The target is a PqqD family protein from an unclassified Sphingomonas.

Target sequence: MIDDHSIIRRRPDLITADVDGESIVLNSVTGTFYQLNASAARIWQLVESPQTLAAMVAHLTERFDVTAEQCRVDVLELIESLQGRGLVETA

Starting nanobody binder sequence: QVQLVESGGGLVQAGGSLRLSCAVSGRTFIFAIFGWFRQAPGKEREFVATISWGDGFTLYADSVKGRFTISRDTAKNMVFLQMNSLKIEDTALYYCAVQRPFGVGSSHNEDGYDYWGQGTQVTVSS

In silico complex, binder last:
């Protein structure tokens, strides 16, 4: 269960290449790669360093015209998708 | 479900301009990407432009760079395509589409888009 205090970070052994605002992420252990669209790539860049869910929401709410509640819902959904693909983990 | 309704198509002379609108209903993610695609008769649907809903980041097909501008108005829940210096080759059915942030497809490829409008016809005459 991811909550506001959960620390989100990239899993190890991932290589990132950025192309035209999108990202390609290679799992160097499994050889699997994923293409992240520009929106997912922005979150991917944000978690280059470990971040709490609360910190991610605060940063995005300052930059986007969105309520904290809507931002939190959208961020959590994206993080869960990345976690399901083995790209991020919680600490 | 997201619903998309395009408008603003019509007949215009080469060199002219049109502005297409896409009205968005339903829930909109800050990480959604909206795109315009077009399909000429007998051809496959092709990418035109995209915009990230949250921060306004844009990408364009090479064939339209410098002539077309994609934009959005988050308060009105709308996406626009300003088309200038229109050419006969721009004649097509223009579609608005939205990509949810959880897909694995490129914003340049129609396979990466989950919801589509019905299209609006743009016809450029000489």
């Amino acid at each position: 269960m991811i909550d506001d205090h959960s620390i989100i970070r990239r899993r190890p052994d991932l290589i990132t290449a950025d192309v035209d605002g999108e990202s390609i992420v290679l799992n160097s252990v499994t050889g699997t790669f994923y293409q992240l669209n520009a929106s997912a790539a922005r979150i991917w860049q944000l978690v280059e360093s470990p971040q709490t869910l609360a910190a991610m929401v605060a940063h995005l709410t300052e930059r986007f015209d969105v309520t904290a509640e809507q931002c939190r819902v959208d961020v959590l959904e994206l993080i869960e998708s990345l976690q399901g693909r083995g790209l991020v983990e919680t600490a | 479900q997201v619903q998309l309704v395009e408008s603003g198509g019509g007949l215009v002379q080469a060199g002219g301009s049109l502005r297409l609108s896409c009205a968005v209903s339903g829930r909109t993610f800050i990480f959604a990407i909206f795109g315009w695609f077009r399909q000429a008769p007998g051809k496959e649907r092709e990418f035109v432009a995209t915009i990230s809903w949250g921060d306004g980041f844009t990408l364009y097909a090479d064939s339209v760079k410098g002539r077309f501008t994609i934009s959005r108005d988050t308060a009105k829940n709308m996406v626009f395509l300003q088309m200038n210096s229109l050419k006969i080759e721009d004649t097509a059915l223009y579609y608005c589409a939205v990509q949810r942030p959880f897909g694995v497809g490129s914003s340049h490829n129609e396979d990466g888009y989950d919801y589509w409008g019905q299209g609006t016809q743009v016809t450029v005459s000489s």

All structures and mutational effects described here come from computation, and none has been measured experimentally.

Bearing the A32K/S107T mutations, the binder is predicted to bind the target less strongly than the starting design. Originally, A32 in binder CDR1 only grazes target S39, while S107 in CDR3 hydrogen bonds to target E22 through both backbone and side chain. The mutant cannot be placed reliably on the target. A long, charged lysine may fit poorly, or the threonine methyl may disturb the bonding to E22, but the effects cannot be separated. Neither mutation is kept.

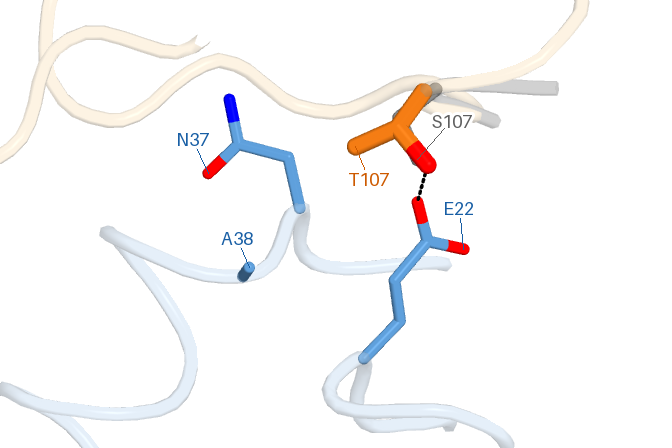
Binder S107T near target E22, N37 and A38, with the old side chain in gray, the new one in orange and target residues in blue. Only one of the repeated predictions is pictured each time, with dashes for its possible hydrogen bonds; a bond that most other predictions lack is treated as absent in the text.

F29W leaves the binder about as sticky toward the target as the starting design in the prediction, and is not adopted. Binder F29, in CDR1, lies against target D74 and E77. Tryptophan keeps only the D74 contact, while binder I30 and F31 lose packing against target D74 and L78, respectively. A larger ring appears to offer no advantage beside these acidic helix residues.

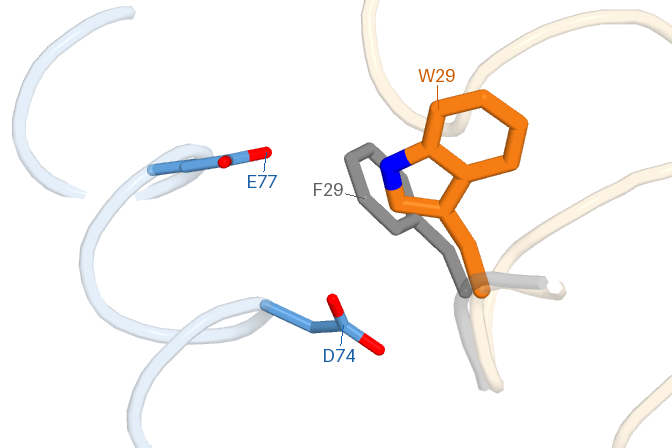
Binder F29W with target D74 and E77.

The predicted affinity of the D55N/G105A mutant decreases from that of the starting design, which is retained. Binder D55, in CDR2, forms a salt bridge with target R42 and rests against F64, whereas binder G105, in CDR3, just brushes target N37. No dependable binding mode emerges for the mutant. Neutral asparagine cannot preserve the charge pairing, a plausible cause, although alanine could also restrict the CDR3 backbone.

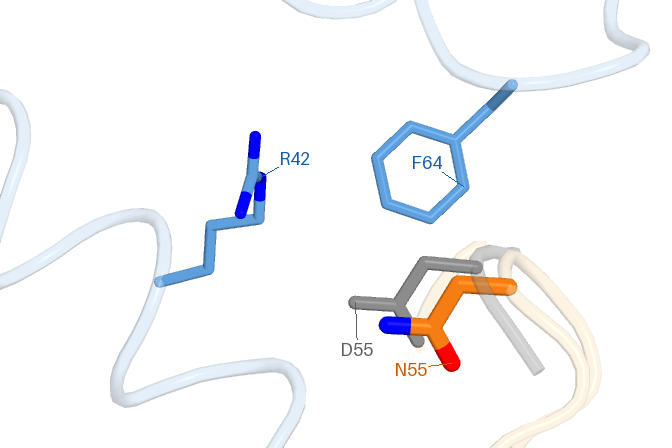
Binder D55N with target R42 and F64.

If F31S is made in the starting design, predicted binding goes down, and the mutation is discarded. Binder F31, in CDR1, nestles among target S39, I43, L60, F64, D74, V75 and L78, with its backbone hydrogen bonded to S39. The position of the mutant on the target is uncertain. Serine is probably too small and polar to fill this largely hydrophobic pocket.

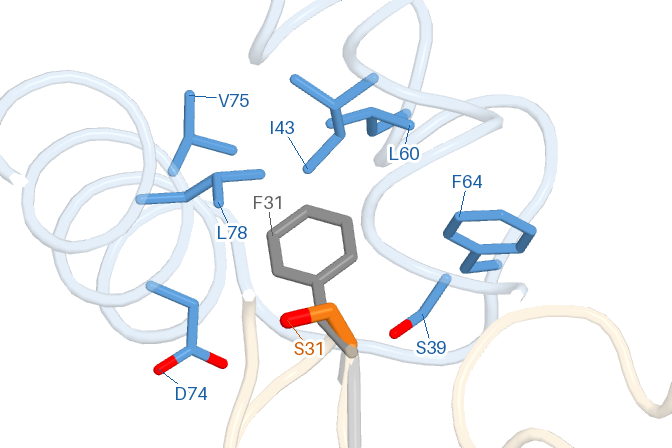
Binder F31S with target S39, I43, L60, F64, D74, V75 and L78.

Relative to the starting design, S52K weakens the modelled association and is dropped. Binder S52, in CDR2, makes only glancing contact with target A38 and S39, and the mutant yields no trustworthy complex. Lysine may be too long for this site, and its charge may be unwelcome near target R42.

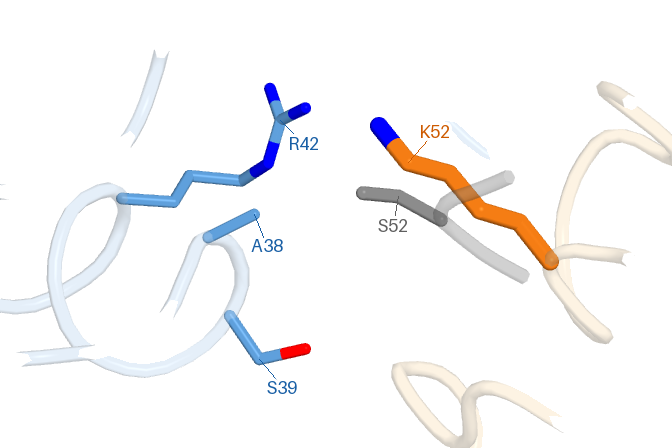
Binder S52K with target A38, S39 and R42.

For the I30D mutant, computed affinity falls, so the starting design remains the best design so far. Binder I30, in CDR1, sits against target F64, V66, C71 and D74, and its backbone hydrogen bonds to D74. The contacts of the aspartate cannot be assigned with confidence. A carboxylate would presumably be costly to bury on this mostly nonpolar patch and could be repelled by target D74.

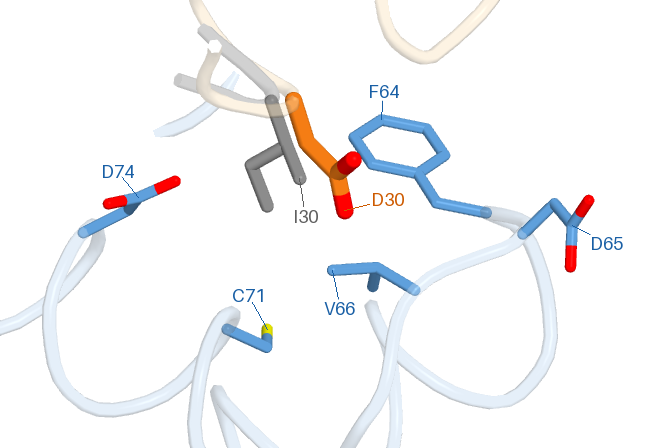
Binder I30D, with the mutant laid onto the earlier design's pose, beside target F64, D65, V66, C71 and D74.

With F102I/G103S in CDR3, the binder is predicted to bind more strongly than the starting design. Binder F102 contacts target L78 and S81, whereas I102 reaches target Y34, L36, L78, L82 and R85. Binder G103 hardly meets target Q35, but S103 makes a backbone-to-backbone hydrogen bond with it. The branched isoleucine may fit better between the target's strand and helix, and serine may steady the loop for backbone pairing. Neither can be credited alone, and both are carried forward.

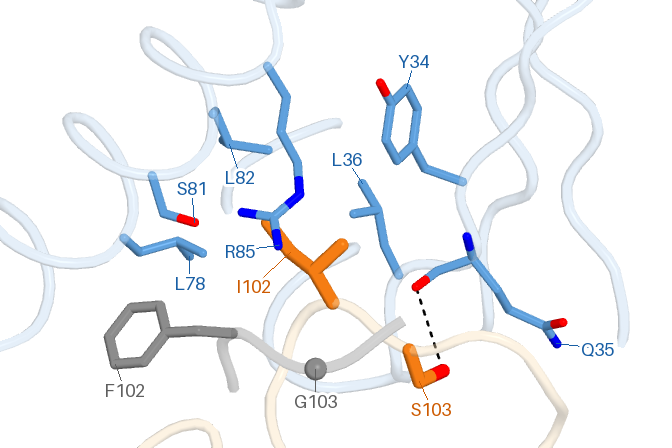
Binder F102I/G103S with target Y34, Q35, L36, L78, S81, L82 and R85.

V104L renders the modelled binder stickier toward the target than the best design so far. Binder V104, in CDR3, lightly touches target Q35, and leucine has no persistent contact with the target, so direct contacts do not explain the gain. V104L is carried forward with F102I/G103S.

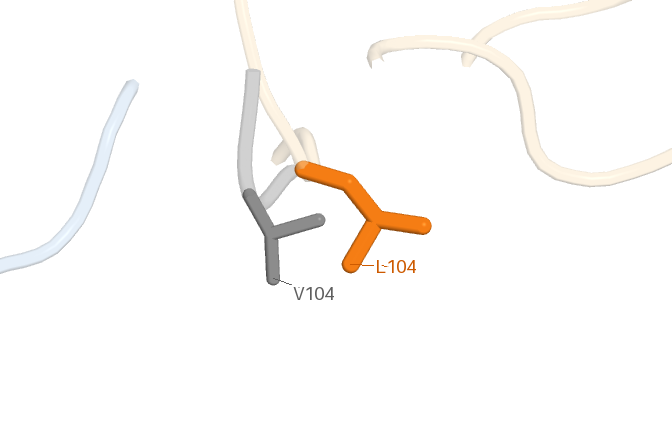
Binder V104L, with no target residue close enough to be drawn.

The expected affinity of the G54L mutant is maintained at about that of the best design so far. Binder G54, in CDR2, skims target F64 and D65, and leucine settles against F64. Meanwhile, binder I30 exchanges its contact with target F64 for one with Q70, and binder Q99 loses its packing against target N37. The gains and losses may simply cancel, and G54L is not kept.

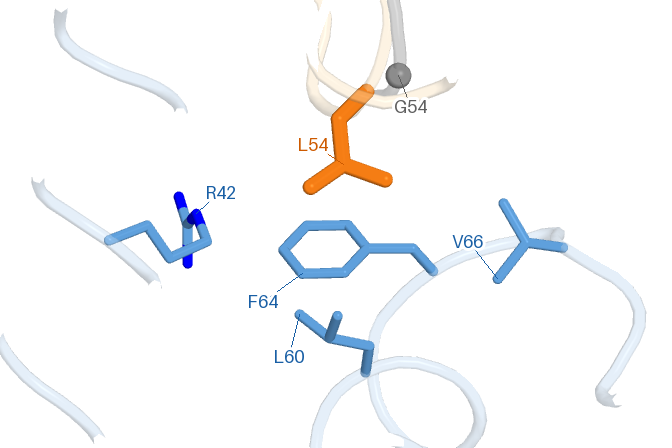
Binder G54L with target R42, L60, F64 and V66.

When S106Q is introduced into the best design so far, predicted binding goes down sharply. Binder S106, in CDR3, is in marginal contact with target E22 and Q35, and glutamine retains only the faint Q35 contact. Binder L104 now lies against target Y34, and binder G105 pairs its backbone with that of target F33, but binder S107 loses its hydrogen bonds to target E22. The longer side chain seems to rearrange the loop at a cost that the new contacts do not repay. S106Q is rejected.

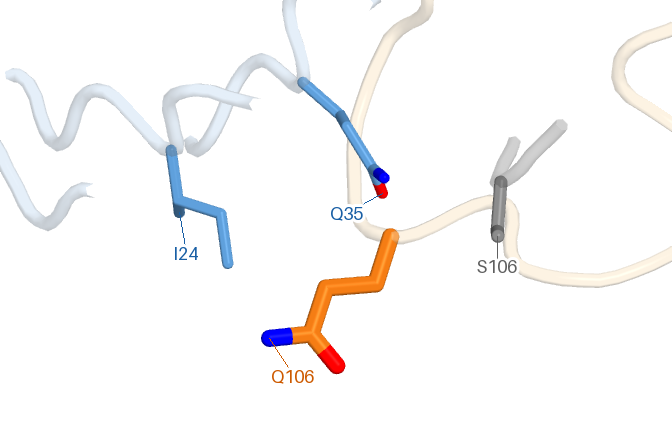
Binder S106Q, with the old binder laid onto the new pose, beside target I24 and Q35.

Relative to the best design so far, N109S does not appreciably alter the computed association and is not adopted. Neither asparagine nor serine at this binder CDR3 position touches the target consistently, which fits a neutral exchange of polar side chains.

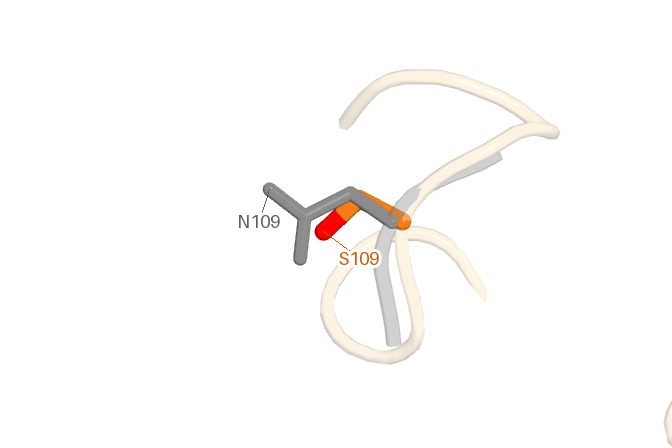
Binder N109S, with no target residue near enough to be shown.

For the I30V/S106T mutant, predicted affinity falls below that of the best design so far. In that design, binder I30 contacts target F64, C71 and D74. Valine trades C71 for V66 and keeps the backbone hydrogen bond to D74. Binder T106, like the serine, only grazes target E22 and Q35. Elsewhere, binder F31 gains contact with target F64, and binder I102 loses target S81. These modest shifts do not reveal which mutation is responsible, and both are discarded.

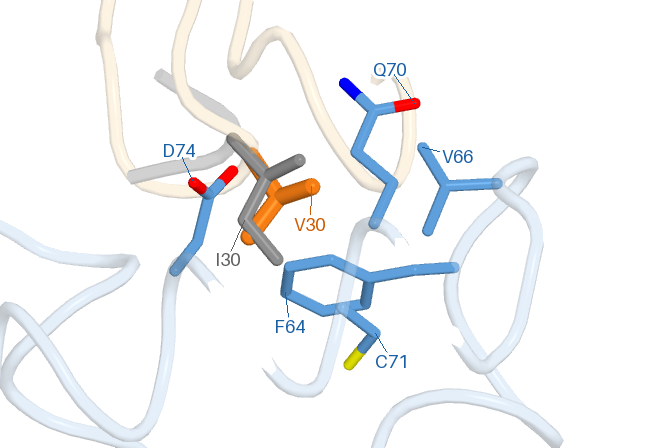
Binder I30V with target F64, V66, Q70, C71 and D74.

Bearing F29S, the binder is expected to bind more strongly than the best design so far. The phenylalanine rests against target D74 and E77, whereas serine scarcely reaches D74, and binder P101 also loses its packing against target L78. The contacts alone therefore do not account for the improvement. Given the neutral result with tryptophan, one inference is that an aromatic ring contributes little here and that a small polar group better suits the acidic surface. F29S joins the retained mutations.

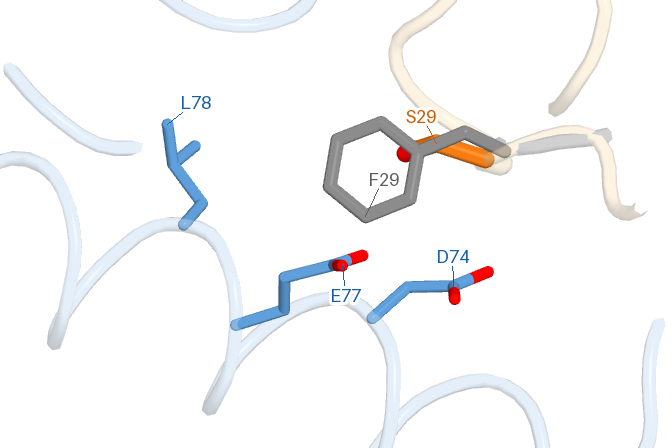
Binder F29S with target D74, E77 and L78.

In the prediction, F31M/Q99H renders the binder far less sticky than the best design so far. Binder M31 keeps the backbone hydrogen bond that F31 now makes to target N37, along with packing against S39, I43, V75 and L78, but loses L60 and D74. In CDR3, binder H99 preserves the glutamine's contact with target N37 and adds a backbone hydrogen bond to it. Binder I102 gains target Y34, while binder I33 loses target A38. Incomplete filling of the pocket would agree with the F31S result, although histidine may share the blame. Neither mutation is retained.

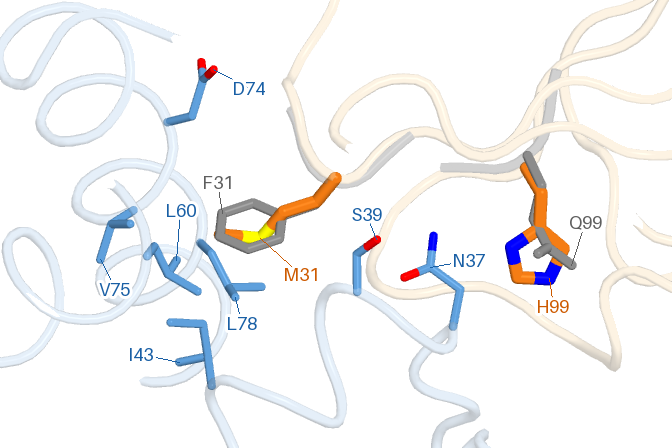
Binder F31M/Q99H with target N37, S39, I43, L60, D74, V75 and L78.

The computed affinity of the S52F/R100G mutant decreases greatly, leaving the best design so far unchanged. Binder S52 merely brushes target S39, whereas phenylalanine presses against A38. Binder position 100, in CDR3, keeps its backbone hydrogen bond to target N37. Binder F31 and P101 gain contacts with target A40 and L78, respectively, while binder I33 and I102 lose target A38 and L36. Bulk at position 52 may displace neighboring residues, consistent with S52K, and glycine may loosen CDR3, but neither effect is isolated.

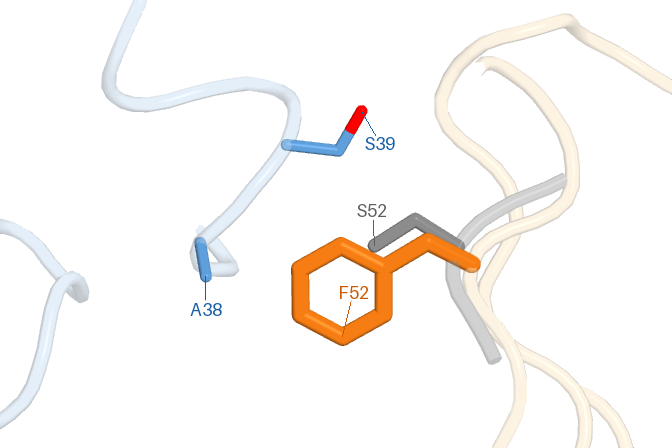
Binder S52F with target A38 and S39.

If G112A is made in the best design so far, modelled binding goes down. Binder G112, in CDR3, has no lasting target contact, and alanine comes just within reach of target Q35. Binder I102 shifts from target L36 to Y34, and binder S107 loses its side-chain hydrogen bond to target E22. Glycine may permit a loop shape that supports these contacts, and it stays in place.

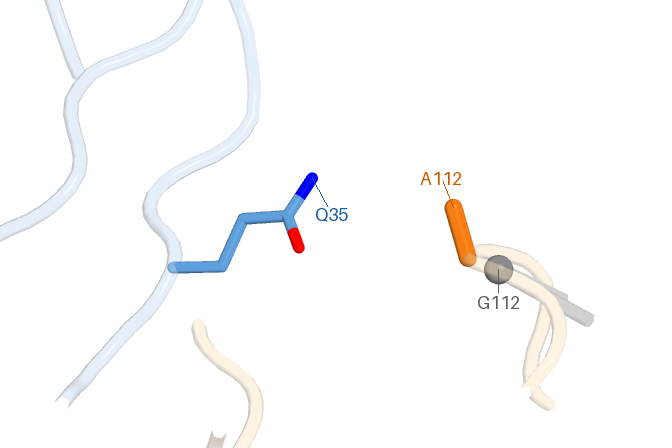
Binder G112A with target Q35.

Relative to the best design so far, A32Y/P101T greatly weakens the predicted association and is not kept. Binder A32 lightly touches target N37, and tyrosine finds no stable partner on the target. In CDR3, binder T101 preserves the proline's backbone pairing with target N37 and adds packing against A40 and L78. The contacts do not explain so large a loss. Tyrosine may crowd the binder's own loops, or removing proline may make CDR3 less rigid.

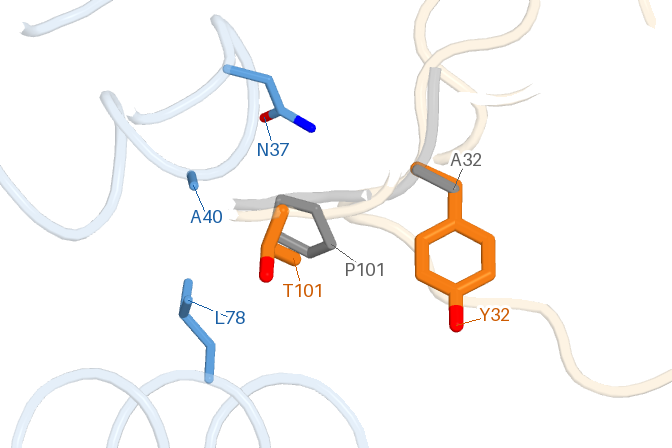
Binder A32Y/P101T with target N37, A40 and L78.

The best design overall carries F29S/F102I/G103S/V104L. It is predicted to bind far better than the starting design, and its interface is modelled with confidence.

Final binder sequence: QVQLVESGGGLVQAGGSLRLSCAVSGRTSIFAIFGWFRQAPGKEREFVATISWGDGFTLYADSVKGRFTISRDTAKNMVFLQMNSLKIEDTALYYCAVQRPISLGSSHNEDGYDYWGQGTQVTVSS

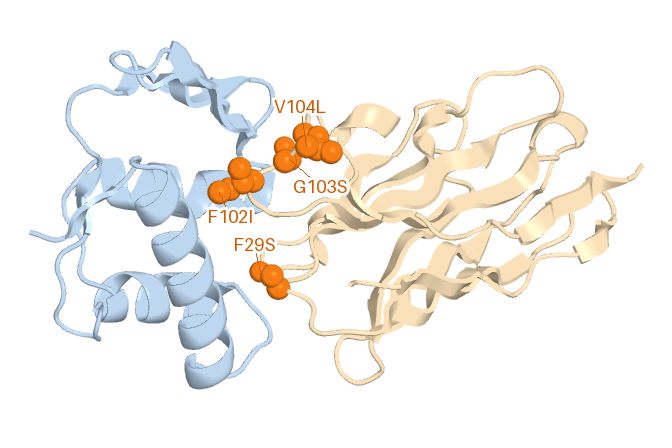
The whole final complex, with the target in pale blue, the binder in pale orange and side chains that differ from the start as orange spheres.

Against this target, the predictions favor hydrophobic anchors in CDR1 and CDR3, supported by polar contacts. In CDR1, binder position 31 is best served by phenylalanine, which fills the pocket lined by target I43, L60, V75 and L78. Binder position 30 suits a nonpolar side chain such as isoleucine against target F64, V66 and C71, and binder I33 covers target N37 and A38. At binder position 29, beside the acidic helix, small polar serine is preferred to an aromatic ring.

In CDR3, the favored design places isoleucine at position 102 against target L36, S81, L82 and R85, together with serine at binder position 103 and leucine at 104, although the leucine's role is unexplained. The backbone of binder residues 100, 101 and 103 hydrogen bonds along target N37 and Q35, and the small hydroxyl-bearing S107 of the binder engages target E22. Complementary charges complete the interface, with binder R27 paired to target D74 and E77, and binder D55 to target R42.

The predictions disfavor a negative charge at binder position 30, a small polar residue at 31, lysine at 52, glutamine at 106 and alanine in place of G112. Paired mutations also suggest, less conclusively, avoiding methionine at 31, bulk at 32 or 52, loss of the charge at 55, and replacement of R100 or P101. Added contacts alone do not ensure better predicted binding, particularly when existing packing or the hydrogen bonds to target E22 are lost in exchange.